Editing an antibody against a Microbacterium transcriptional regulator

The target is a transcriptional regulator from an unclassified Microbacterium, possibly just one domain of it. The site combines two largely helical stretches, one near each end of the sequence, with hydrophobic side chains flanked by acidic loops.

Target sequence: MSRAESTDPVARLNDTFAPSVAFGLMAVLNDGADLEVETLRRIFPGDADGLRDAIRRLEAQRFVVVDRRLLRATGGDWVRTTPKGRAAFAAHLAALREIAWADEG

The binder is an antibody Fv, made of heavy chain (HC) and light chain (LC) variable domains.

Starting design: VH: QVQLVQSGAEVKKPGASVKLSCKASGYTFTDHYMNWVRQAPGQGLEWIGRINPKKGKTSYAQKFQGRATLTADESTSTAYMELSSLRSEDTAVYFCARLKRPLEPGDKDYWGQGTLVTVSS VL: DIQMTQSPSSLSASVGDRVTITCRASQSVGYLANWYQQKPGKAPKLLIYAALFLQSGVPSRFSGSGSGTDFTLTISSLQPEDFATYYCQQYYRNKLTFGQGTKVEIK

Folding the sequences together gives this model.
């Protein structure tokens, strides 16, 4: 069966973005901006474990880069997306839009 | 400026039909779904269905399948909702809405002013 | 059709309180859920889209969380203008469903 013949956009969703914090991280960083982890903690309050897990999950796929400084003034680490991560997220968003905008009738 | 202007209030008897209109302006009518949502007095929001005006494709909530008919007239940029076999439970304010495109940060909802349909014997 | 069940159906709170409203979908909708505010006599106003994102022009005291089947709307510090009814709404596939609503009353 050819991948090009799948008509169900659910099959094109990337499981890496299934956790809501992982999805939200990519959305916040989408233009290649880098943000301190402390700033991300403010954007995603009350879920420090979820944020840590999402960053690790995205880094493991090389969708983000974490810049870990030896000397830190505030927050410490910085996070930015990679070209690979942005392409994967764009494909994921396209599939979500097809699901939500679908003309399945 | 995007604007949705709906037809005036209707009073109907049970068993009748009603056809409501929603005139769109300020955007390319065929580029966006038109949704219909109703709200009975003191009750919550109920989605009726939506239409793609470009192709005429529709989707309906199961509750309204077979009773509601959505149409669109591209030449007048007007969407229509017809509801048949009216009952008193169909008394509600009926809205048309151009809902925000999914995951489009620069887009927003546009709602018509609502049309009251009263069904009484 | 996917059912959306809100809790609580109503609540009373004071200005400054943190308010949390929950919504459960009968099956996974991923991130494809919105939150709406409706004041009496007005059309609904979009607050949160894609479960997490604040719509432009909405005060930052509003936030959304969740994915899949469980969604939460939070008002961090309730204001007098937040008296309203709140609805979750899913848009997975070609059909939409609203929750039954949560009425927030100011004490």
């Amino acid at each position: 069966m050819s991948r090009a013949e799948s008509t169900d956009p659910v099959a094109r969703l990337n499981d890496t973005f299934a956790p809501s914090v992982a999805f939200g991280l990519m959305a916040v960083l989408n233009d290649g901006a880098d943000l301190e982890v402390e700033t991300l903690r403010r954007i995603f309050p009350g879920d420090a474990d979820g944020l840590r897990d999402a960053i690790r999950r995205l880094e493991a796929q090389r969708f983000v880069v974490v810049d870990r400084r030896l000397l830190r003034a505030t927050g410490g680490d910085w996070v930015r997306t990679t070209p690979k991560g942005r392409a994967a997220f764009a494909a994921h968003l396209a599939a979500l839009r097809e699901i939500a905008w679908a003309d399945e009738g | 400026q995007v604007q949705l202007v709906q037809s005036g209030a209707e009073v109907k008897k049970p068993g009748a039909s009603v056809k409501l209109s929603c005139k769109a302006s300020g955007y390319t009518f065929t580029d966006h779904y038109m949704n219909w949502v109703r709200q009975a007095p003191g009750q919550g929001l109920e989605w009726i269905g939506r239409i793609n005006p470009k192709k005429g494709k529709t989707s309906y909530a199961q509750k309204f399948q077979g009773r509601a008919t959505l149409t669109a007239d591209e030449s007048t940029s007007t969407a229509y909702m017809e509801l048949s076999s009216l009952r008193s439970e169909d008394t509600a304010v009926y809205f048309c809405a151009r809902l925000k495109r999914p995951l489009e940060p620069g887009d927003k909802d546009y709602w018509g002013q609502g049309t009251l349909v009263t069904v009484s014997s | 059709d996917i059912q959306m069940t809100q809790s609580p159906s109503s609540l009373s709170a004071s200005v400054g309180d943190r308010v949390t409203i929950t919504c459960r979908a009968s099956q996974s909708v991923g991130y494809l859920a919105n939150w709406y505010q409706q004041k009496p006599g007005k059309a609904p106003k979009l607050l949160i889209y894609a479960a997490l994102f604040l719509q432009s022009g909405v005060p930052s005291r509003f936030s959304g969380s969740g994915s899949g089947t469980d969604f939460t709307l939070t008002i961090s510090s309730l204001q007098p203008e937040d008296f309203a009814t709140y609805y979750c709404q899913q848009y997975y596939r070609n059909k939409l469903t609203f929750g039954q609503g949560t009425k927030v009353e100011i004490k």

Numbering runs sequentially along each chain, and binder residues are marked HC or LC. All structures and binding outcomes here are computed predictions, untested by experiment. Each variant is compared with the parent, the best design so far, and its edits are dropped unless it becomes the new parent.

Q: What do HC R101G and HC P102F do in CDR-H3?

A: They are predicted to weaken binding. In the parent, both residues lie against target W101, and the proline also meets target A100. The variant cannot be placed reliably, so its contacts are unknown. Adding glycine while removing proline may loosen the loop.

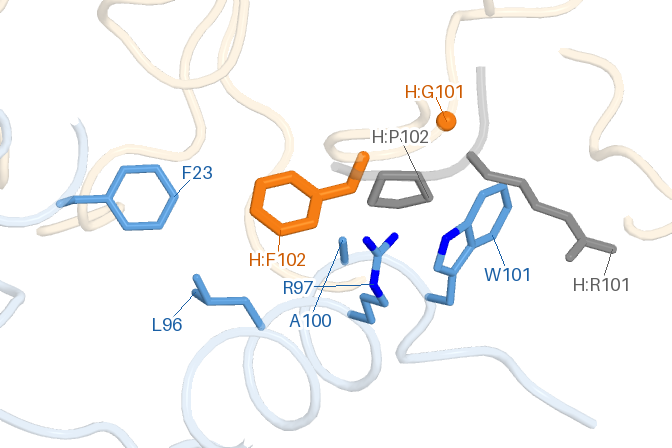
HC R101G and HC P102F near target A100 and W101, with old side chains in gray, new ones in orange and target residues in blue. In every panel, a dashed line is a polar contact in that particular model; the text goes by what most predictions agree on, which may be fewer bonds.

Q: How do LC Y92T and LC R93Q fare in CDR-L3?

A: Predicted affinity is lower. The tyrosine rests on target I99, while the arginine forms a salt bridge with target D8 and a backbone hydrogen bond with target I99. No dependable pose emerges, but threonine offers less surface and glutamine has no charge, so either could contribute.

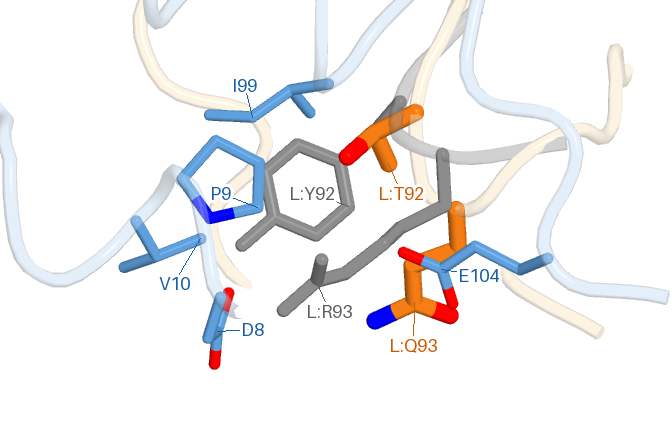
LC Y92T and LC R93Q, laid onto the parent's pose, near target D8, V10 and I99.

Q: What about LC L52R in CDR-L2 with LC Y92A?

A: This variant is less likely to bind, by the model, and its position is uncertain. A long, charged side chain replaces the leucine touching target S20, and alanine removes the ring against target I99. Their effects cannot be separated.

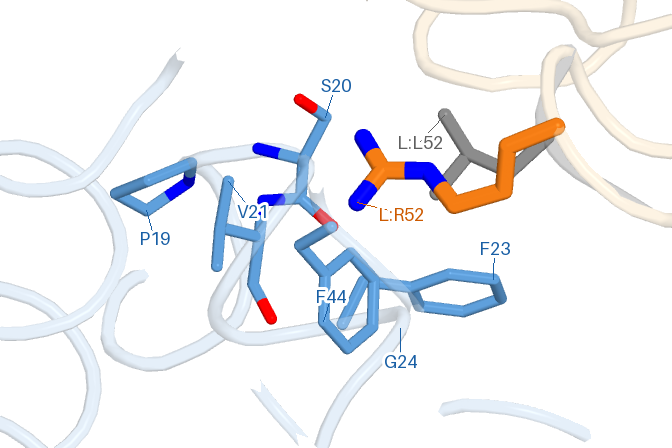
LC L52R, laid onto the parent's pose, near target S20, F23 and G24.

Q: What follows from LC Y31F in CDR-L1 and LC Y91F in CDR-L3?

A: The modelled interaction gets weaker. LC Y31 hydrogen bonds to the target backbone from F17 to S20 and leans on target S20 and F23, while LC Y91 meets target A100. Each edit removes only a hydroxyl, which suggests lost hydrogen bonding, though there is no reliable structure to confirm it.

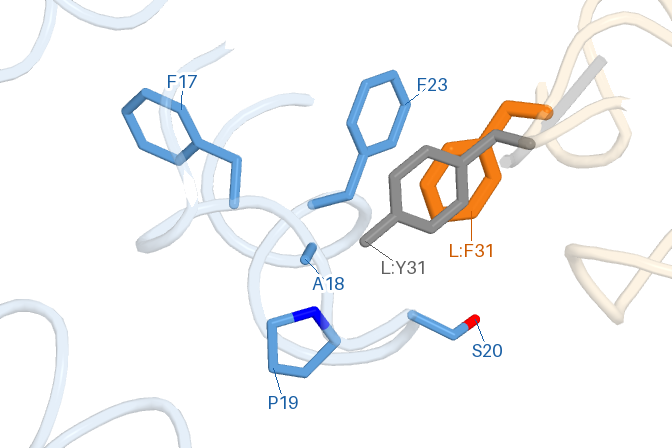
LC Y31F beside target F17 to S20 and F23.

Q: What happens with LC Y31H and LC L96F?

A: Predicted affinity is much higher, and this becomes the parent. The smaller histidine keeps a hydrogen bond to the backbone of target A18 and sits against target A18 and F23. LC L52 gains contact with target G24, and framework residues LC G66 and LC S67 gain hydrogen bonds to target S20 and A18, respectively. Histidine may let the light chain settle closer. LC position 96, in CDR-L3, has no lasting target contact before or after, but could help indirectly.

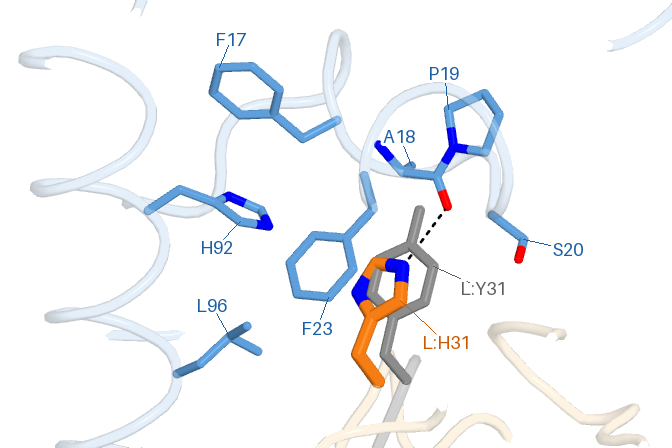
LC Y31H beside target A18, S20 and F23.

Q: How does HC N52K in CDR-H2 combine with LC L32H in CDR-L1?

A: The pair is predicted to weaken binding greatly. The asparagine hydrogen bonds to target D103, and the leucine fits against target L96, I99 and A100. The new contacts are unresolved. Lysine may be too long to replace that bond, and polar histidine may suit the hydrophobic patch poorly.

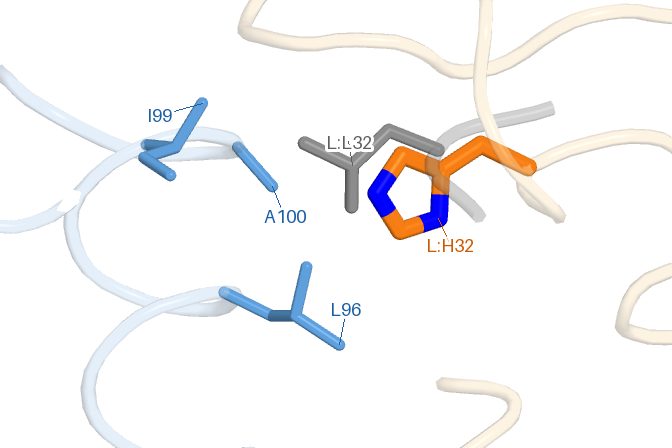
LC L32H facing target L96, I99 and A100.

Q: What is the effect of HC R101E with LC F53L?

A: The modelled interaction gets far weaker. Glutamate only grazes target W101, where arginine lay against it, and leucine keeps the phenylalanine's contact with target A27 but loses target F23. HC R50 and LC N94 also exchange old contacts for new ones. Reduced cover of the two target rings is a plausible cause.

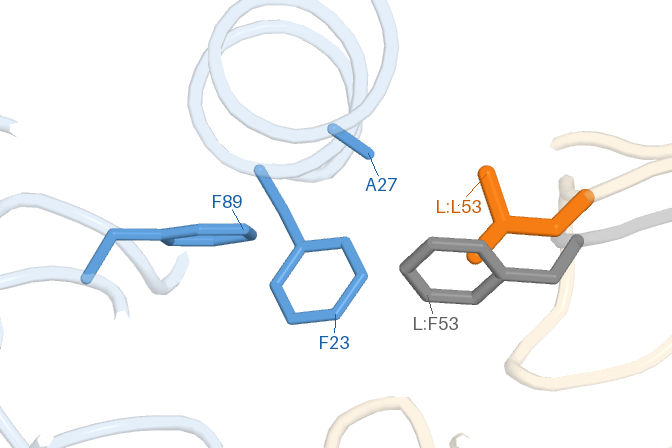
LC F53L near target F23, A27 and F89.

Q: What comes of LC L32Y and LC R93K?

A: The variant is predicted to bind much more weakly, with no trustworthy pose. Tyrosine may be too bulky for the leucine's place on target L96, I99 and A100. Lysine keeps the positive charge but may not reproduce arginine's salt bridge to target D8.

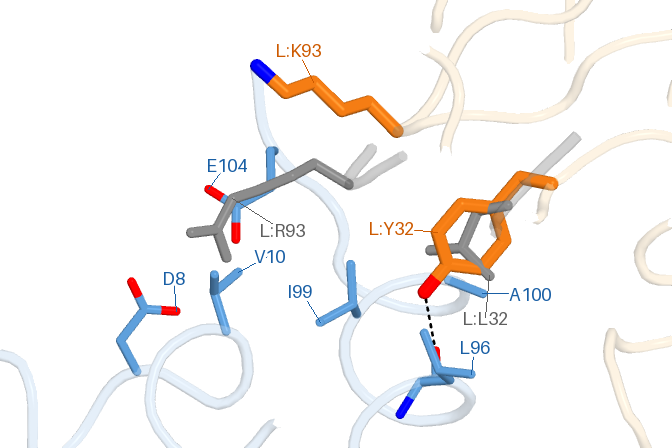
LC L32Y and LC R93K near target D8, L96, I99 and A100.

Q: And HC K57N in CDR-H2 with LC L32F?

A: Predicted affinity is far lower. The parent's lysine reaches target D103 and G105, and asparagine is shorter and uncharged. Phenylalanine keeps LC position 32 hydrophobic, so any penalty there would probably come from shape. The model leaves the new arrangement unsettled.

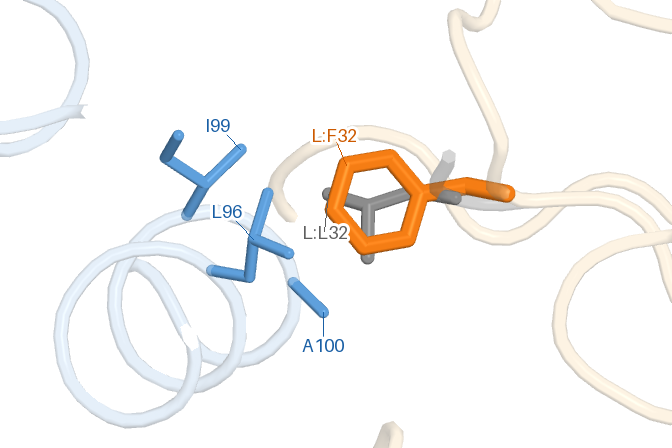
LC L32F facing target L96, I99 and A100.

Q: How does the design respond to LC F53N and LC R93V?

A: It is much less likely to bind, by the model. The edits remove the ring on target F23 and A27 and the charge paired with target D8. No clear binding position is found, and either loss could be responsible.

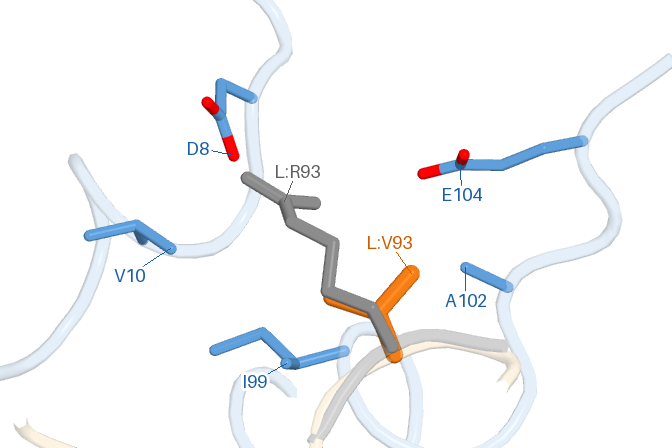
LC R93V, laid onto the parent's pose, near target D8, V10 and I99.

Q: What if HC P102V accompanies LC L32Y?

A: Binding is predicted to weaken sharply. In this parent, the proline touches target R97, A100 and W101, and its backbone hydrogen bonds to target R97. Valine may reshape that turn, while tyrosine may crowd the patch around target I99. Neither idea can be checked without a credible pose.

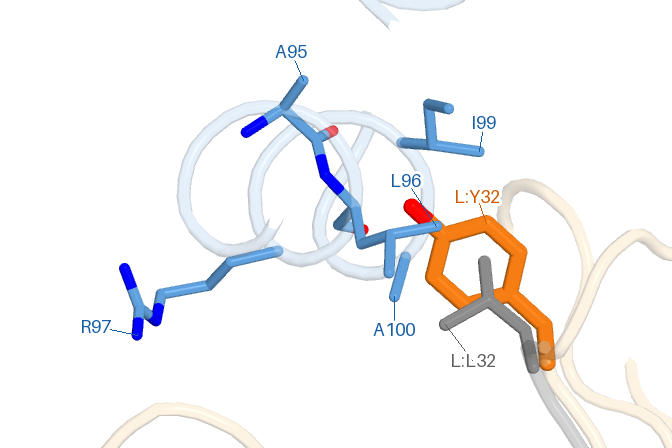
LC L32Y, laid onto the parent's pose, near target L96, I99 and A100.

Q: Where do LC H31N and LC R93Y lead?

A: They lead to much lower predicted affinity and an uncertain placement. Asparagine can hydrogen bond but lacks the ring that histidine sets against target A18 and F23. Tyrosine cannot form the salt bridge with target D8.

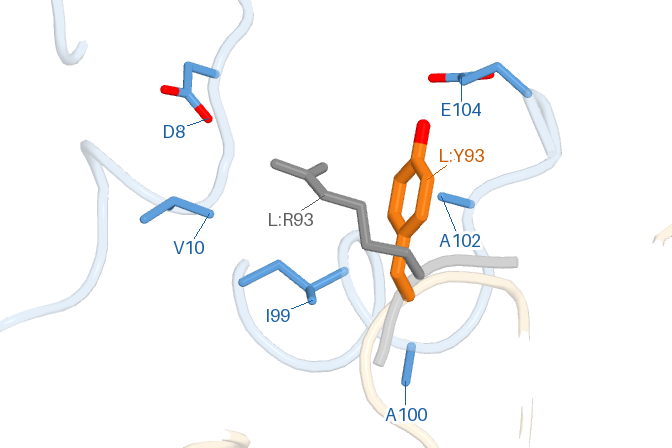
LC R93Y near target D8, V10 and I99.

Q: What do HC Y33F in CDR-H1 and LC N94L in CDR-L3 do?

A: The modelled interaction gets weaker. Phenylalanine stays against target W101 but loses the tyrosine's hydrogen bonds to that residue's backbone and to target D103. Leucine spreads across target W101 to E104, where asparagine touched only the last of these. Broader nonpolar contact along this acidic tail apparently does not make up for the lost bonds.

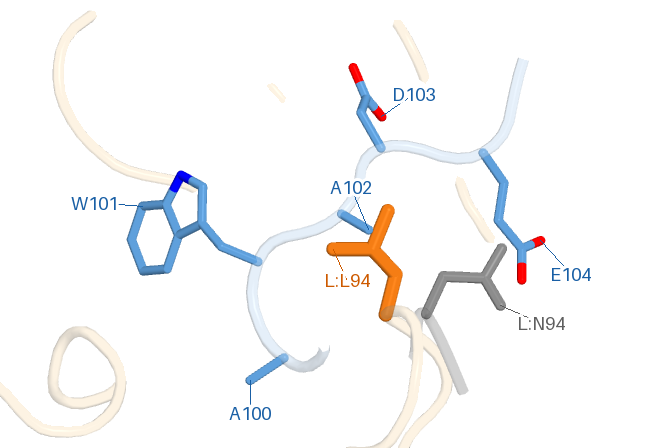
LC N94L alongside target A100 to E104.

Q: How do HC P102W and LC H31M fare?

A: This variant is far less likely to bind, by the model, and its contacts cannot be assigned. Tryptophan may overfill the proline's place against target R97, A100 and W101. Methionine lacks histidine's side-chain hydrogen bond donor for the backbone of target A18.

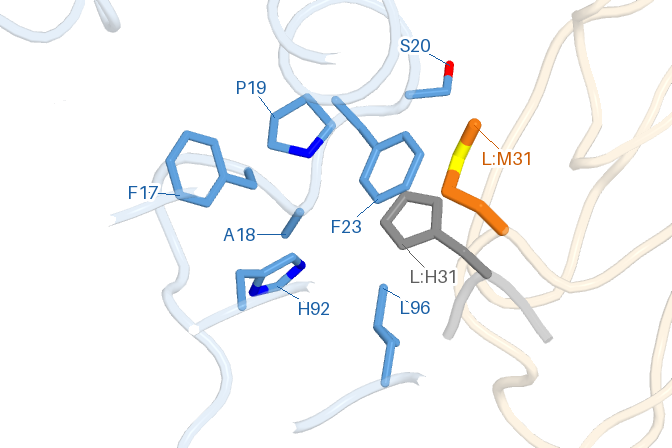
LC H31M beside target A18, S20 and F23.

Q: What about HC R101M with LC H31W?

A: The design is predicted to bind much more weakly. Methionine removes the positive charge next to target W101, and tryptophan needs more room than histidine beside target A18 and F23. With no firm pose, both remain possible explanations.

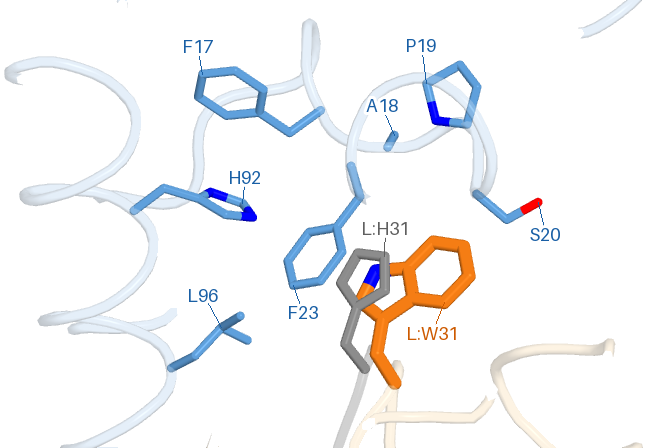
LC H31W beside target A18, S20 and F23.

Q: What happens when HC Y33F is paired with HC P102G?

A: Predicted affinity is lower. Phenylalanine touches target W101 and D103 but again loses the hydrogen bonds to them. Glycine only brushes target A100 and W101 and gives up the proline's contacts with target R97. Both edits thin the interface, so the blame may be shared.

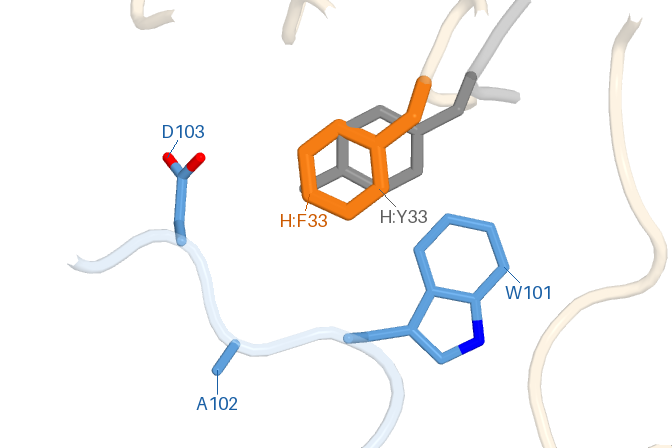
HC Y33F beside target W101, A102 and D103.

Q: What is the effect of LC G30W in CDR-L1 with LC Y92F?

A: The pair is predicted to strengthen binding and is carried into a new parent. Glycine had no stable contact, whereas tryptophan covers target L13, N14, D15, A18 and H92. Phenylalanine keeps the contact with target I99 and adds target V10. Elsewhere, LC S67 gains a hydrogen bond to the backbone of target S20, and LC L52 leaves target G24. Burying more surface probably helps, though neither edit is tested alone.

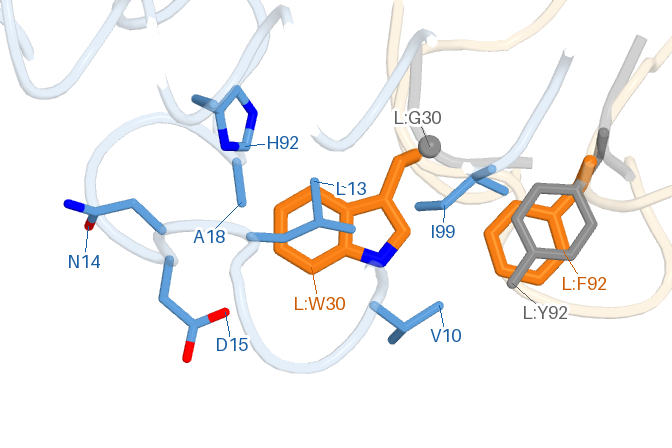
LC G30W and LC Y92F near target V10, L13, N14, D15, A18, H92 and I99.

Q: What follows from HC L103F in CDR-H3 and LC F92L?

A: The modelled interaction gets much weaker. The new phenylalanine adds target L93 to the existing contacts with target L96 and R97, while the new leucine keeps target I99 but loses target V10. LC W30 and LC N94 gain contacts, but HC Y33, HC R50 and HC N52 lose hydrogen bonds to target W101, A102 and D103, respectively. The edits may shift the heavy chain's seat on the tail.

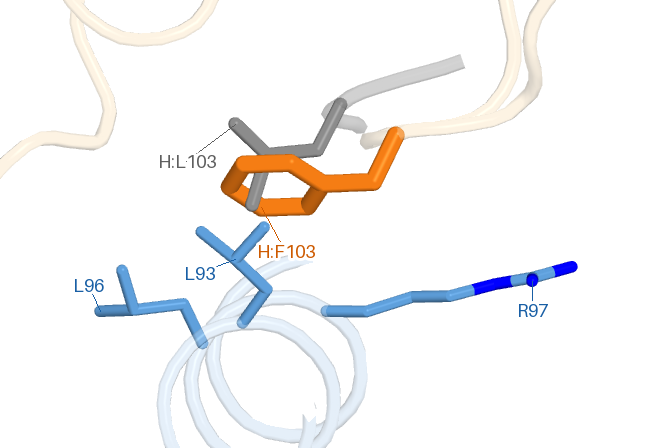
HC L103F beside target L93, L96 and R97.

The best design overall carries LC G30W, LC Y31H, LC Y92F and LC L96F, with the heavy chain unchanged. It is predicted to bind far more tightly than the start, and its interface is modelled with confidence.

Final design: VH: QVQLVQSGAEVKKPGASVKLSCKASGYTFTDHYMNWVRQAPGQGLEWIGRINPKKGKTSYAQKFQGRATLTADESTSTAYMELSSLRSEDTAVYFCARLKRPLEPGDKDYWGQGTLVTVSS VL: DIQMTQSPSSLSASVGDRVTITCRASQSVWHLANWYQQKPGKAPKLLIYAALFLQSGVPSRFSGSGSGTDFTLTISSLQPEDFATYYCQQYFRNKFTFGQGTKVEIK

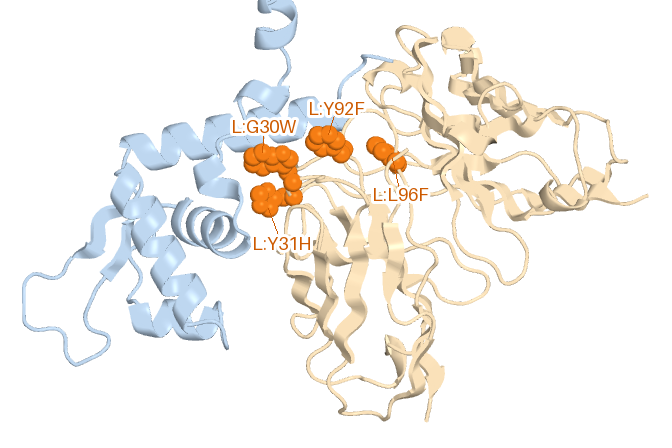
The final complex, with the target in pale blue, the binder in pale orange and side chains that differ from the start as orange spheres.

Because the edits all come in pairs, what this target wants at any single position is an inference. On the light chain, the predictions favor a large aromatic at LC 30 to cover the surface around target L13 to A18, and a compact hydrogen-bonding ring, histidine, at LC 31. They favor leucine at LC 32 against target L96, I99 and A100, phenylalanine at LC 53 for target F23, and an aromatic ring at LC 92 for target I99. Arginine at LC 93 supplies the charge for target D8. LC F96 comes along without a demonstrated role of its own.

On the heavy chain, the predictions favor keeping HC Y33, HC R50 and HC N52 as hydrogen bond partners for the target's tail. They also favor the original CDR-H3, where HC R101, HC P102 and HC L103 fit against the helix bearing target W101, and HC E104 pairs with target R97.

The changes to avoid, by the model, are rings at LC 32, replacements for LC R93 or HC P102, and loss of the HC Y33 hydroxyl. Extra hydrophobic contact is favored when the hydrogen bonds to target W101 through D103 survive, and disfavored in the variants that give them up.